# Design review: a nanobody against a MaoC-like domain-containing protein

The target is a MaoC-like domain-containing protein from Colwelliaceae.

Target sequence: MSDVISESALKSAKTEKNQKIYWDELKEGEQFSYGHYQVSEHENIDFAKRYDPMEFHVDPEKAKLSPIGALCASGIHTLGIMQRLTFDNIYTNWHIVAGRELRKCQFRLPVFVDDCLTVNMTIAKLSVDTRSDRGNAELTFDVKNAKGKTVLEVEGEIVLQRFPSI

Starting nanobody, numbered sequentially along the chain: EVQLVESGGGLVQPGGSLTLSCAASGSTFIPSFMAWYRQAPGKKRELVAGILDDGRTRYADSVKGRFTISRDNAKNSVYLQMNSLRAEDTAVYYCAVRVSLESPELHWGQGTLVTVSS

Computed backbone of the complex, before any changes:
Amino acid sequence: MSDVISESALKSAKTEKNQKIYWDELKEGEQFSYGHYQVSEHENIDFAKRYDPMEFHVDPEKAKLSPIGALCASGIHTLGIMQRLTFDNIYTNWHIVAGRELRKCQFRLPVFVDDCLTVNMTIAKLSVDTRSDRGNAELTFDVKNAKGKTVLEVEGEIVLQRFPSI
Amino acid sequence: EVQLVESGGGLVQPGGSLTLSCAASGSTFIPSFMAWYRQAPGKKRELVAGILDDGRTRYADSVKGRFTISRDNAKNSVYLQMNSLRAEDTAVYYCAVRVSLESPELHWGQGTLVTVSS
């Protein structure tokens, strides 16, 4: 890192007021509730045509004839929504190095058009990584619809930067 | 709204000691993270030491063994004991606090000047 600092870098010292959260600040068992994401019909169909074009995800009339009974979002789309909500509310504030793993991904209920999704996240386990400057966080996610029913459960692991020792 | 009041800065000779204090008032919450940063002229503001509400600490390598951070959760106060001071420790020292993970922004004090000079 250069010792020479431009005027722009000196002014960015004030932006350091929003310094990201390092692994060391995390606590096992801490819970977060966030989100509020509504899935429009257009978004539902557009995503599914691109990535998961099952009839009950792309065609409202055929979806009515399916066992599900109505147009619903791809499960992969719901996972993407979870990631977006988590990024906007959590990861943008954390010193993330990388995602490591999705261990469990359970699609529990359909997500229907105009349904509204929220996420409950728990820090389930913290451990020091094999690289001493990094830590691991096992996270669990419970995505709920407007009726408070779980539509998606995920268990995963991410890697964060540890508090600098240099 | 959290308000931070720093004290303890001043002029000291090389090899000397100072204790910085910072009280976080205006909140009944115990801050999740408290820290001291410093900024020398022409340099980036840098983390000196940090301490979590459970007592875990971290130090910049340049101050390890010389500086000790501590906190008093009953007073919502954080302290920096600075020993074996060197000319390169000359800087404005800032107290910083994160209230919770849900409120991730750091709150900053106004700074207190430490000058190490013979």
């Amino acid at each position: 890192m250069s010792d020479v600092i431009s005027e722009s870098a000196l002014k960015s010292a004030k932006t350091e007021k929003n310094q990201k959260i390092y692994w060391d600040e995390l606590k096992e068992g801490e819970q977060f509730s966030y989100g509020h994401y509504q899935v429009s019909e257009h978004e539902n169909i557009d995503f599914a045509k691109r990535y998961d074009p099952m009839e009950f995800h792309v065609d409202p009339e055929k979806a009515k004839l399916s066992p599900i009974g109505a147009l619903c979002a791809s499960g992969i789309h719901t996972l993407g929504i979870m990631q977006r909500l988590t990024f906007d509310n959590i990861y943008t504030n954390w010193h993330i190095v990388a995602g490591r793993e999705l261990r469990k991904c359970q699609f529990r209920l359909p997500v229907f058009v105009d349904d509204c999704l929220t996420v409950n996240m728990t820090i389930a386990k913290l451990s020091v990584d094999t690289r001493s400057d990094r830590g691991n966080a096992e996270l669990t996610f419970d995505v709920k619809n407007a009726k408070g029913k779980t539509v998606l459960e995920v268990e995963g692991e991410i890697v964060l930067q540890r508090f600098p020792s240099i | 709204e959290v308000q931070l009041v720093e004290s303890g800065g001043g002029l000291v000779q090389p090899g000397g000691s100072l204790t910085l204090s910072c009280a976080a008032s205006g909140s009944t919450f115990i801050p999740s993270f408290m820290a001291w940063y410093r900024q020398a002229p022409g340099k980036k503001r840098e983390l000196v030491a940090g301490i979590l509400d459970d007592g875990r600490t971290r130090y910049a390598d340049s101050v390890k063994g010389r500086f000790t951070i501590s906190r008093d959760n009953a007073k919502n106060s954080v302290y920096l004991q600075m020993n074996s001071l060197r000319a390169e420790d000359t800087a404005v020292y800032y107290c910083a606090v994160r209230v919770s993970l849900e409120s991730p922004e750091l709150h900053w004090g106004q700074g207190t000047l430490v000058t190490v000079s013979s």

Every structure and binding effect described here is a computed prediction, not a measurement.

## Design 1: F to N at position 33

At first pass, changing F to N at position 33 seems to hurt predicted binding relative to the template, meaning the best design so far, here the starting nanobody. F33, in CDR1, rests against target E25 and F163, whereas the variant cannot be placed confidently. A small polar amide probably cannot replace the ring's broad packing surface.

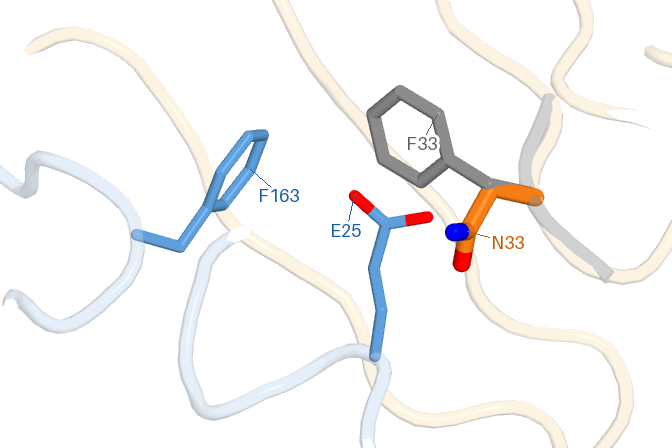
F to N at position 33, overlaid on the template pose, with the old side chain gray, the new one orange and target E25 and F163 blue. In every panel, a dashed line is a polar contact in that particular model; a bond that most other predictions lack is treated as absent in the text.

## Design 2: R to K at position 98

With R to K at position 98, predicted affinity is lower than the template's. R98, in CDR3, forms a salt bridge with target E25, lies against I21 and hydrogen-bonds to the Q19 backbone. The lysine variant keeps the charge but has no reliable pose, suggesting that arginine's reach and branched hydrogen-bonding head also matter.

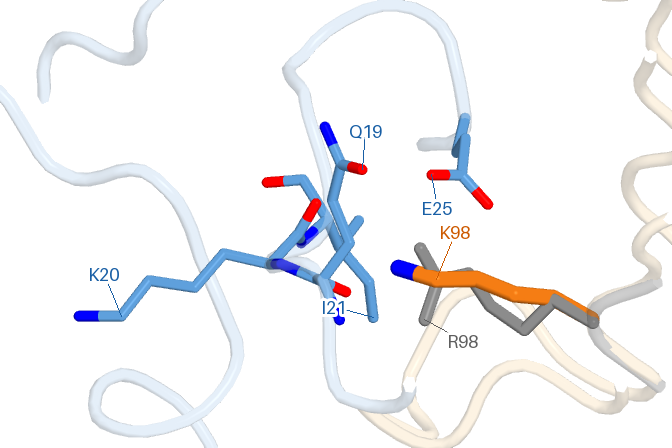
R to K at position 98, overlaid on the template pose beside target Q19, K20, I21 and E25.

## Design 3: R to L at position 98

If R changes to L at position 98, the template is predicted to remain by far the better binder. No trustworthy pose emerges. Leucine could in principle pack against target I21, but its side chain can neither pair with E25 nor bond to the Q19 backbone, which may explain the large loss.

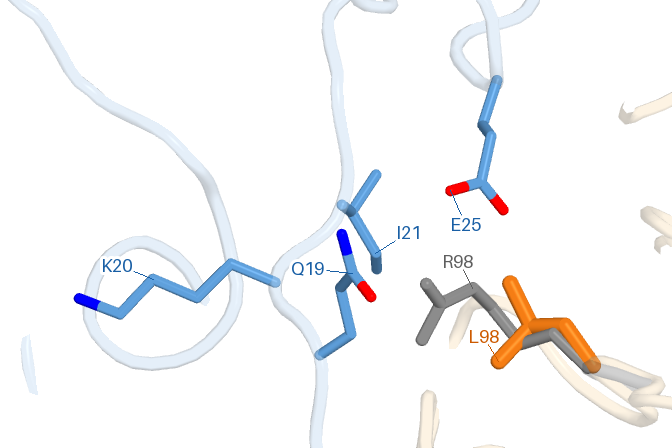
R to L at position 98, overlaid on the template pose beside target Q19, K20, I21 and E25.

## Design 4: R to H at position 98

R to H at position 98 is a large regression from the template in computed binding, and the variant's placement is uncertain. Histidine is short and mostly uncharged, so it probably cannot link target E25 and Q19 as arginine does. Lysine, the substitute that preserves the charge, costs least, and R98 stays.

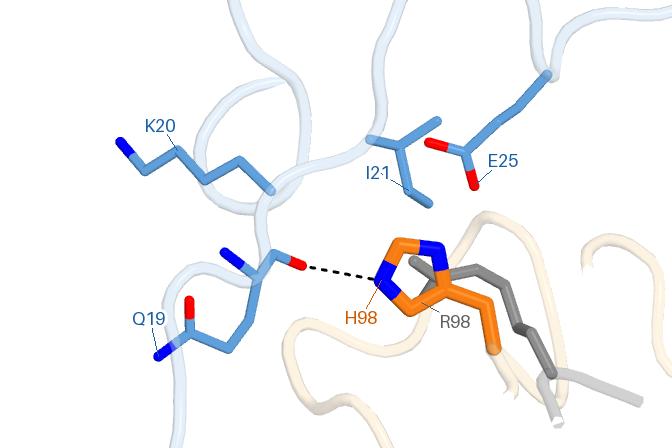
R to H at position 98, with target Q19, K20, I21 and E25.

## Design 5: F to V at position 33

The variant with F to V at position 33 is predicted to bind worse than the template. Like the asparagine variant, it lacks a dependable pose. Hydrophobicity alone appears insufficient, since covering target E25 and F163 may require a large, flat side chain.

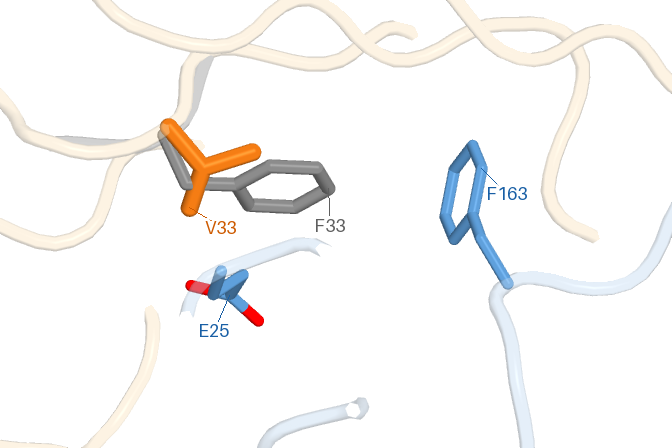
F to V at position 33, overlaid on the template pose beside target E25 and F163.

## Design 6: E to Q at position 105

On a quick look, E to Q at position 105 seems neutral for predicted binding. E105, in CDR3, only grazes target N18, and Q105 holds no steady contact in a shifted pose. The charge appears to contribute little, and the template keeps E105.

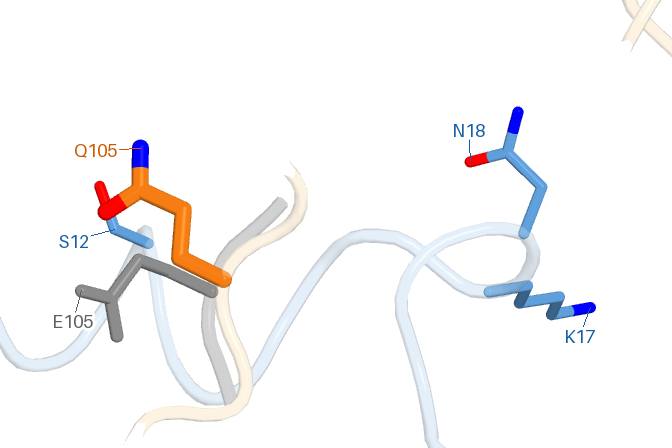
E to Q at position 105, with target S12, K17 and N18.

## Design 7: G to R at position 50

For G to R at position 50, modelled affinity is far lower than the template's. G50, in CDR2, just brushes target F163, and the variant yields no convincing pose. Binder F33, L47 and R58 already gather around that ring, so a long, charged side chain may crowd the site.

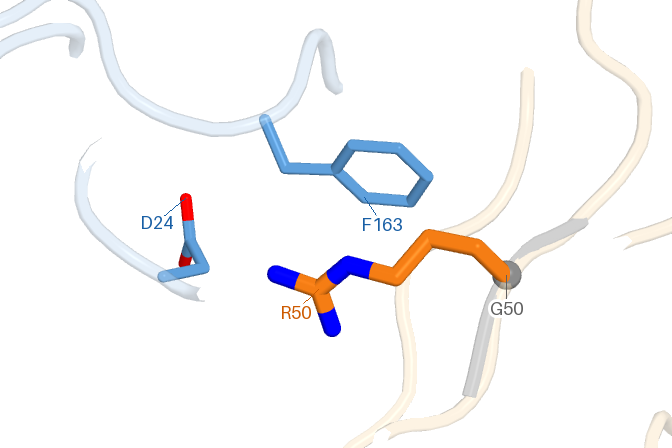
G to R at position 50, overlaid on the template pose beside target D24 and F163.

## Design 8: R to K at position 58

If R changes to K at position 58, the variant is expected to match the template as a binder. R58, in CDR2, packs against target F163 and forms a salt bridge with D24, but also sits near the target's positive R162. K58 retains only the packing, so losing the attraction and relieving the repulsion may cancel out. The change is not kept.

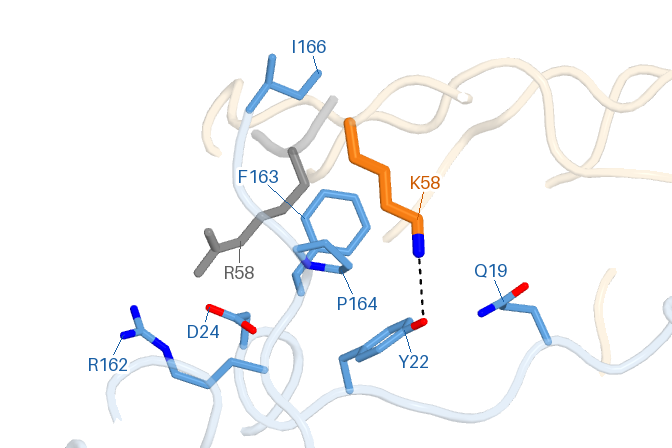
R to K at position 58, with target residues including D24, R162 and F163.

## Design 9: P to F at position 104

P to F at position 104 is a step back from the template in predicted binding. P104, in CDR3, leans on target N93, while the variant cannot be positioned with confidence. The ring may be too bulky for this spot, though there are no new contacts to confirm it.

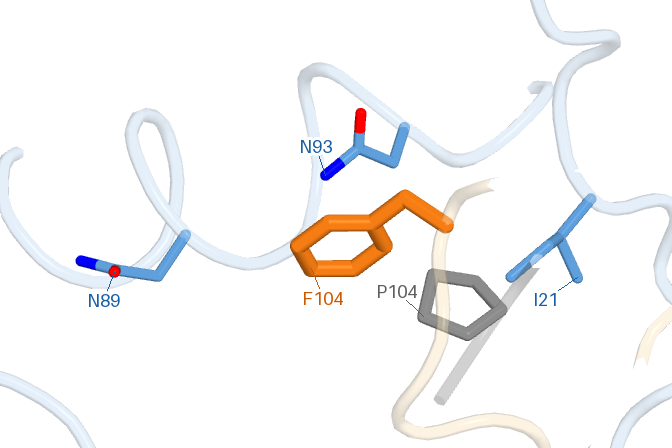
P to F at position 104, with target I21, N89 and N93.

## Design 10: Y to L at position 59

The variant with Y to L at position 59 is predicted to bind about as well as the template. Neither residue at this CDR2 position touches the target consistently. Binder Y37 loses its packing against target Q19 at no apparent cost, and the template stays as it is.

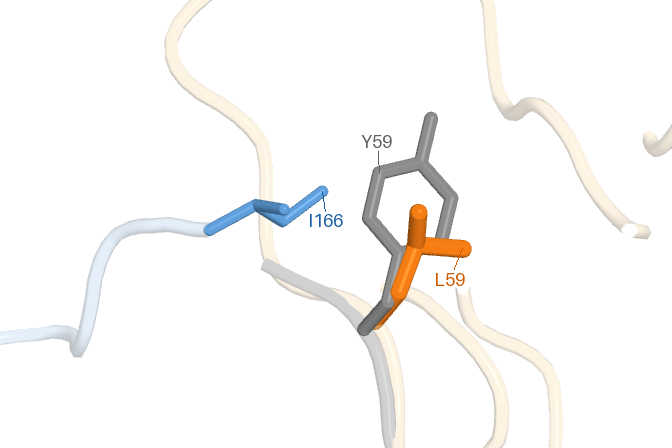
Y to L at position 59 near target I166, with the old binder overlaid on the new pose.

## Design 11: R to Y at position 58

At first pass, R to Y at position 58 seems to help predicted binding. Tyrosine keeps the packing on target F163 while shedding both the D24 salt bridge and the like charge beside R162. Lysine does that too without a gain, so the benefit plausibly comes from setting one aromatic ring against another. The pose also shifts, and binder R56 gains a hydrogen bond to the backbone of target L26. Y58 joins the template.

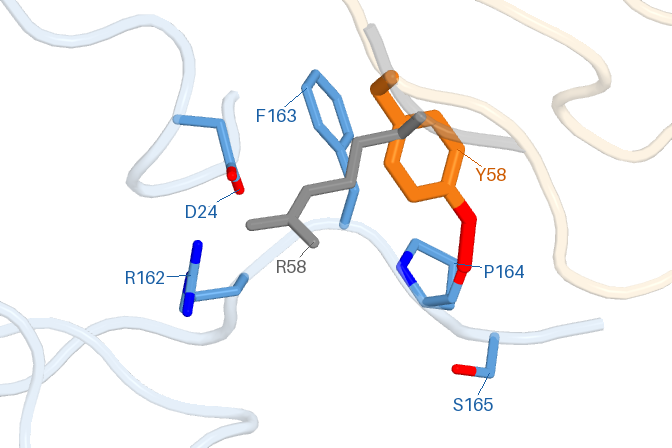
R to Y at position 58, with target D24, R162, F163, P164 and S165.

## Design 12: P to S at position 104

With P to S at position 104, predicted affinity is higher than the template's. Proline only packs against target N93. Serine keeps that contact, pairs its backbone with those of target N18 and Q19, and bonds through its backbone to N93. Its side chain also rests on N18 and hydrogen-bonds to that residue's backbone. Restoring the backbone NH that proline lacks probably helps CDR3 lie along this target loop.

The pose shifts, adding packing of binder L4, D54 and L101 against target A13, K27 and E25, respectively. Binder R45 and D61 leave target E16 and S165, and binder R56 loses a bond to the target's D24 backbone. The template now carries Y58 and S104.

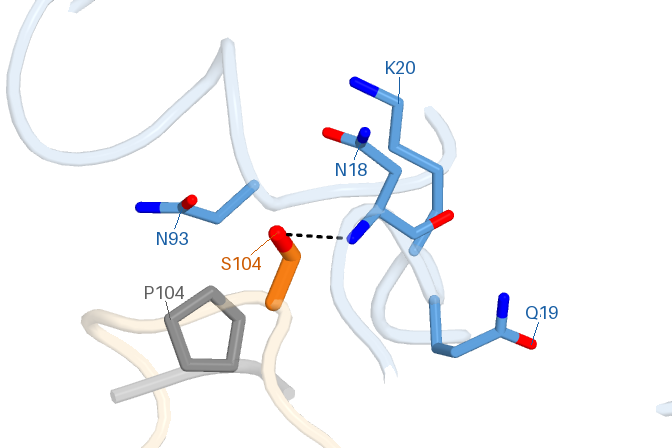
P to S at position 104 near target N18, Q19, K20 and N93, with the old binder overlaid on the new pose.

## Design 13: E to R at position 102

If E changes to R at position 102, predicted binding stays level with the template's. Both CDR3 residues lie against target F32 and bond through their backbone to N93. Arginine adds a hydrogen bond to target N89, and binder Y37 gains one to target Q19. However, binder S104 loses its bonds to target N18, and binder L4 leaves target A13. These effects appear to balance, and E102 stays.

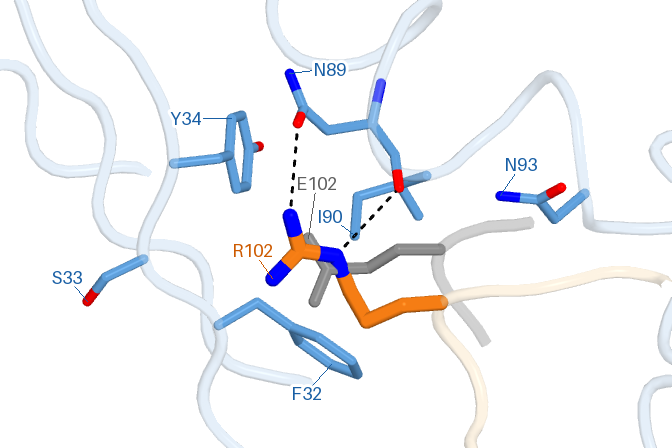
E to R at position 102, with target residues including F32, N89 and N93.

## Design 14: S to D at position 103

S to D at position 103 is a regression from the template in modelled binding. Either residue at this CDR3 position merely skims target I21 and N93, so the contacts do not explain the loss. S103 stays.

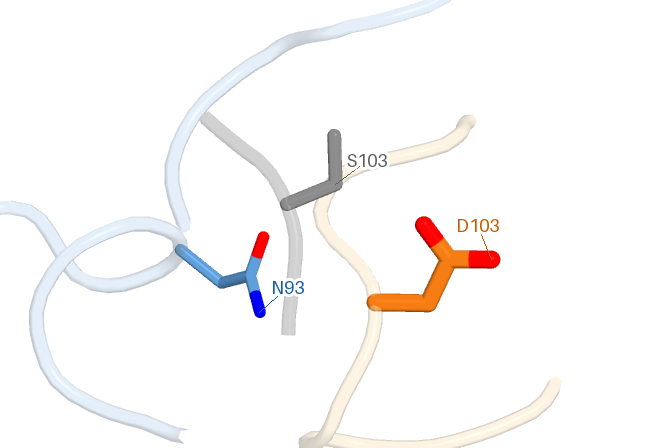
S to D at position 103, with target N93.

## Design 15: L to Y at position 101

The variant with L to Y at position 101 is predicted to bind far worse than the template. L101, in CDR3, nestles among target I21, E25, L26 and F32, with its backbone bonded to W94. Tyrosine gives all this up to pack against and hydrogen-bond with target K27. Binder R98 also loses packing on target E25, and binder S104 its backbone bond to target N93. The largely hydrophobic pocket seems unable to hold a longer, polar-tipped ring.

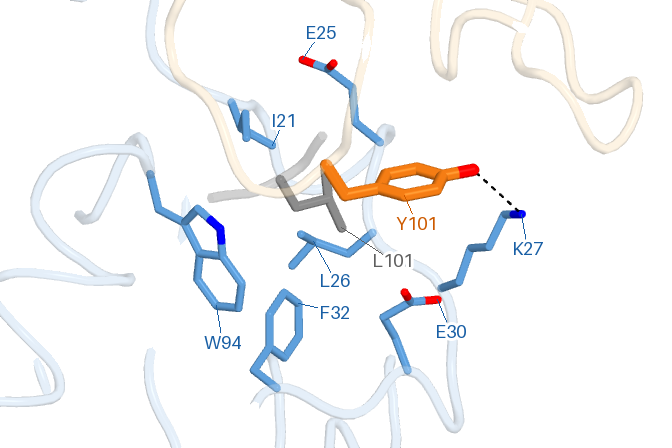
L to Y at position 101, with target residues including I21, E25, L26, K27, F32 and W94.

## Design 16: S to H at position 104

On a quick look, S to H at position 104 seems to weaken predicted binding. Histidine retains the packing on target N93 but none of serine's hydrogen bonds. In the shifted pose, binder D61 and W108 gain packing on target S165 and Q19, while binder L4 and D54 lose theirs on target A13 and K27. Binder R98 also loses its bond to the target's K20 backbone. The ring probably holds CDR3 away from the target loop.

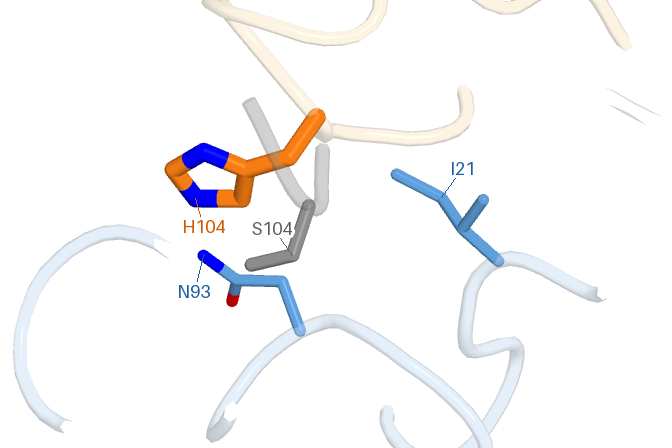
S to H at position 104 near target I21 and N93, with the old binder overlaid on the new pose.

## Design 17: S to V at position 104

For S to V at position 104, computed affinity is far lower than the template's. Valine still touches target N18 and N93 and pairs with the Q19 backbone, but the hydrogen bonds to N18 and N93 disappear, as does binder L101's backbone bond to target W94. A branched side chain without a hydroxyl may disturb the fit of the surrounding loop despite its modest size.

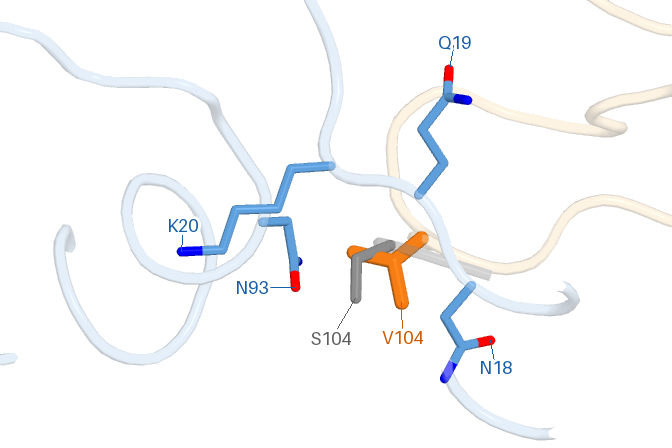
S to V at position 104, with target N18, Q19, K20 and N93.

## Design 18: S to Q at position 104

If S changes to Q at position 104, the template is expected to remain much the better binder. Glutamine abandons target N18 and Q19, packing instead on I21 and N93 and bonding to W94 and the N89 backbone. As the pose shifts, binder R56 trades the backbone of target L26 for that of D24. Binder Y37 meets target Q19, but binder L4 and D54 lose their packing, and binder E102 approaches the like-charged target E30. The new bonds apparently cannot make up for the lost backbone pairing.

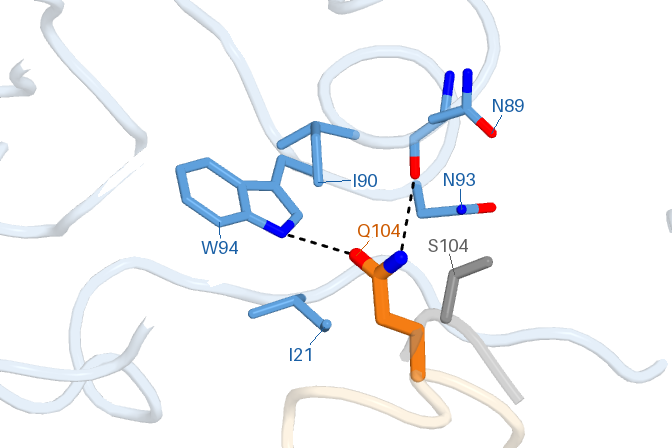
S to Q at position 104 near target I21, N89, I90, N93 and W94, with the old binder overlaid on the new pose.

## The final design

The best overall is design 12, which carries R to Y at position 58 and P to S at position 104. It is predicted to bind far better than the starting nanobody, and its interface is modelled with moderate confidence.

Final sequence: EVQLVESGGGLVQPGGSLTLSCAASGSTFIPSFMAWYRQAPGKKRELVAGILDDGRTYYADSVKGRFTISRDNAKNSVYLQMNSLRAEDTAVYYCAVRVSLESSELHWGQGTLVTVSS

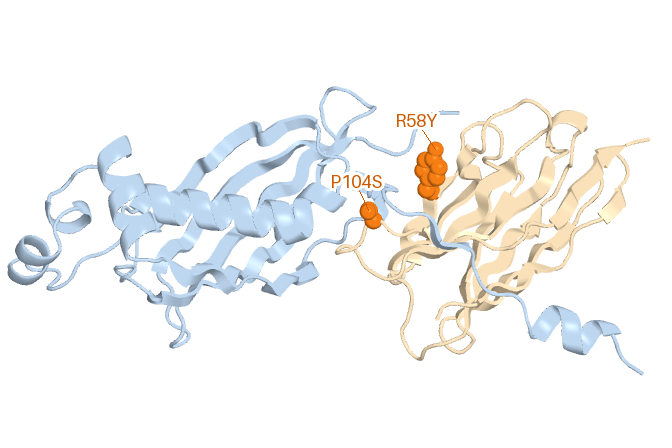
The whole final complex, with the target pale blue, the binder pale orange and the changed side chains, Y58 and S104, as orange spheres.

## What this target wants from a binder

The predictions favor a closely fitted CDR3. That means arginine at 98 to reach target E25 and the Q19 and K20 backbones, leucine at 101 for the pocket lined by target I21, L26 and F32, and a small, polar serine at 104 beside target N18, Q19 and N93. Around target F163, they favor aromatic rings at binder positions 33 and 58, with glycine leaving room at 50.

In the final model, binder D53 also pairs with target K27, and binder V2, L106 and W108 make backbone bonds with target A13, E16 and K14, respectively, though no change tests these positions.

The predictions argue against replacing R98, shrinking F33, or introducing arginine at 50, tyrosine at 101, aspartate at 103, or a bulky or branched residue at 104. Positions 59, 102 and 105 each tolerate the one change tried, with no predicted gain.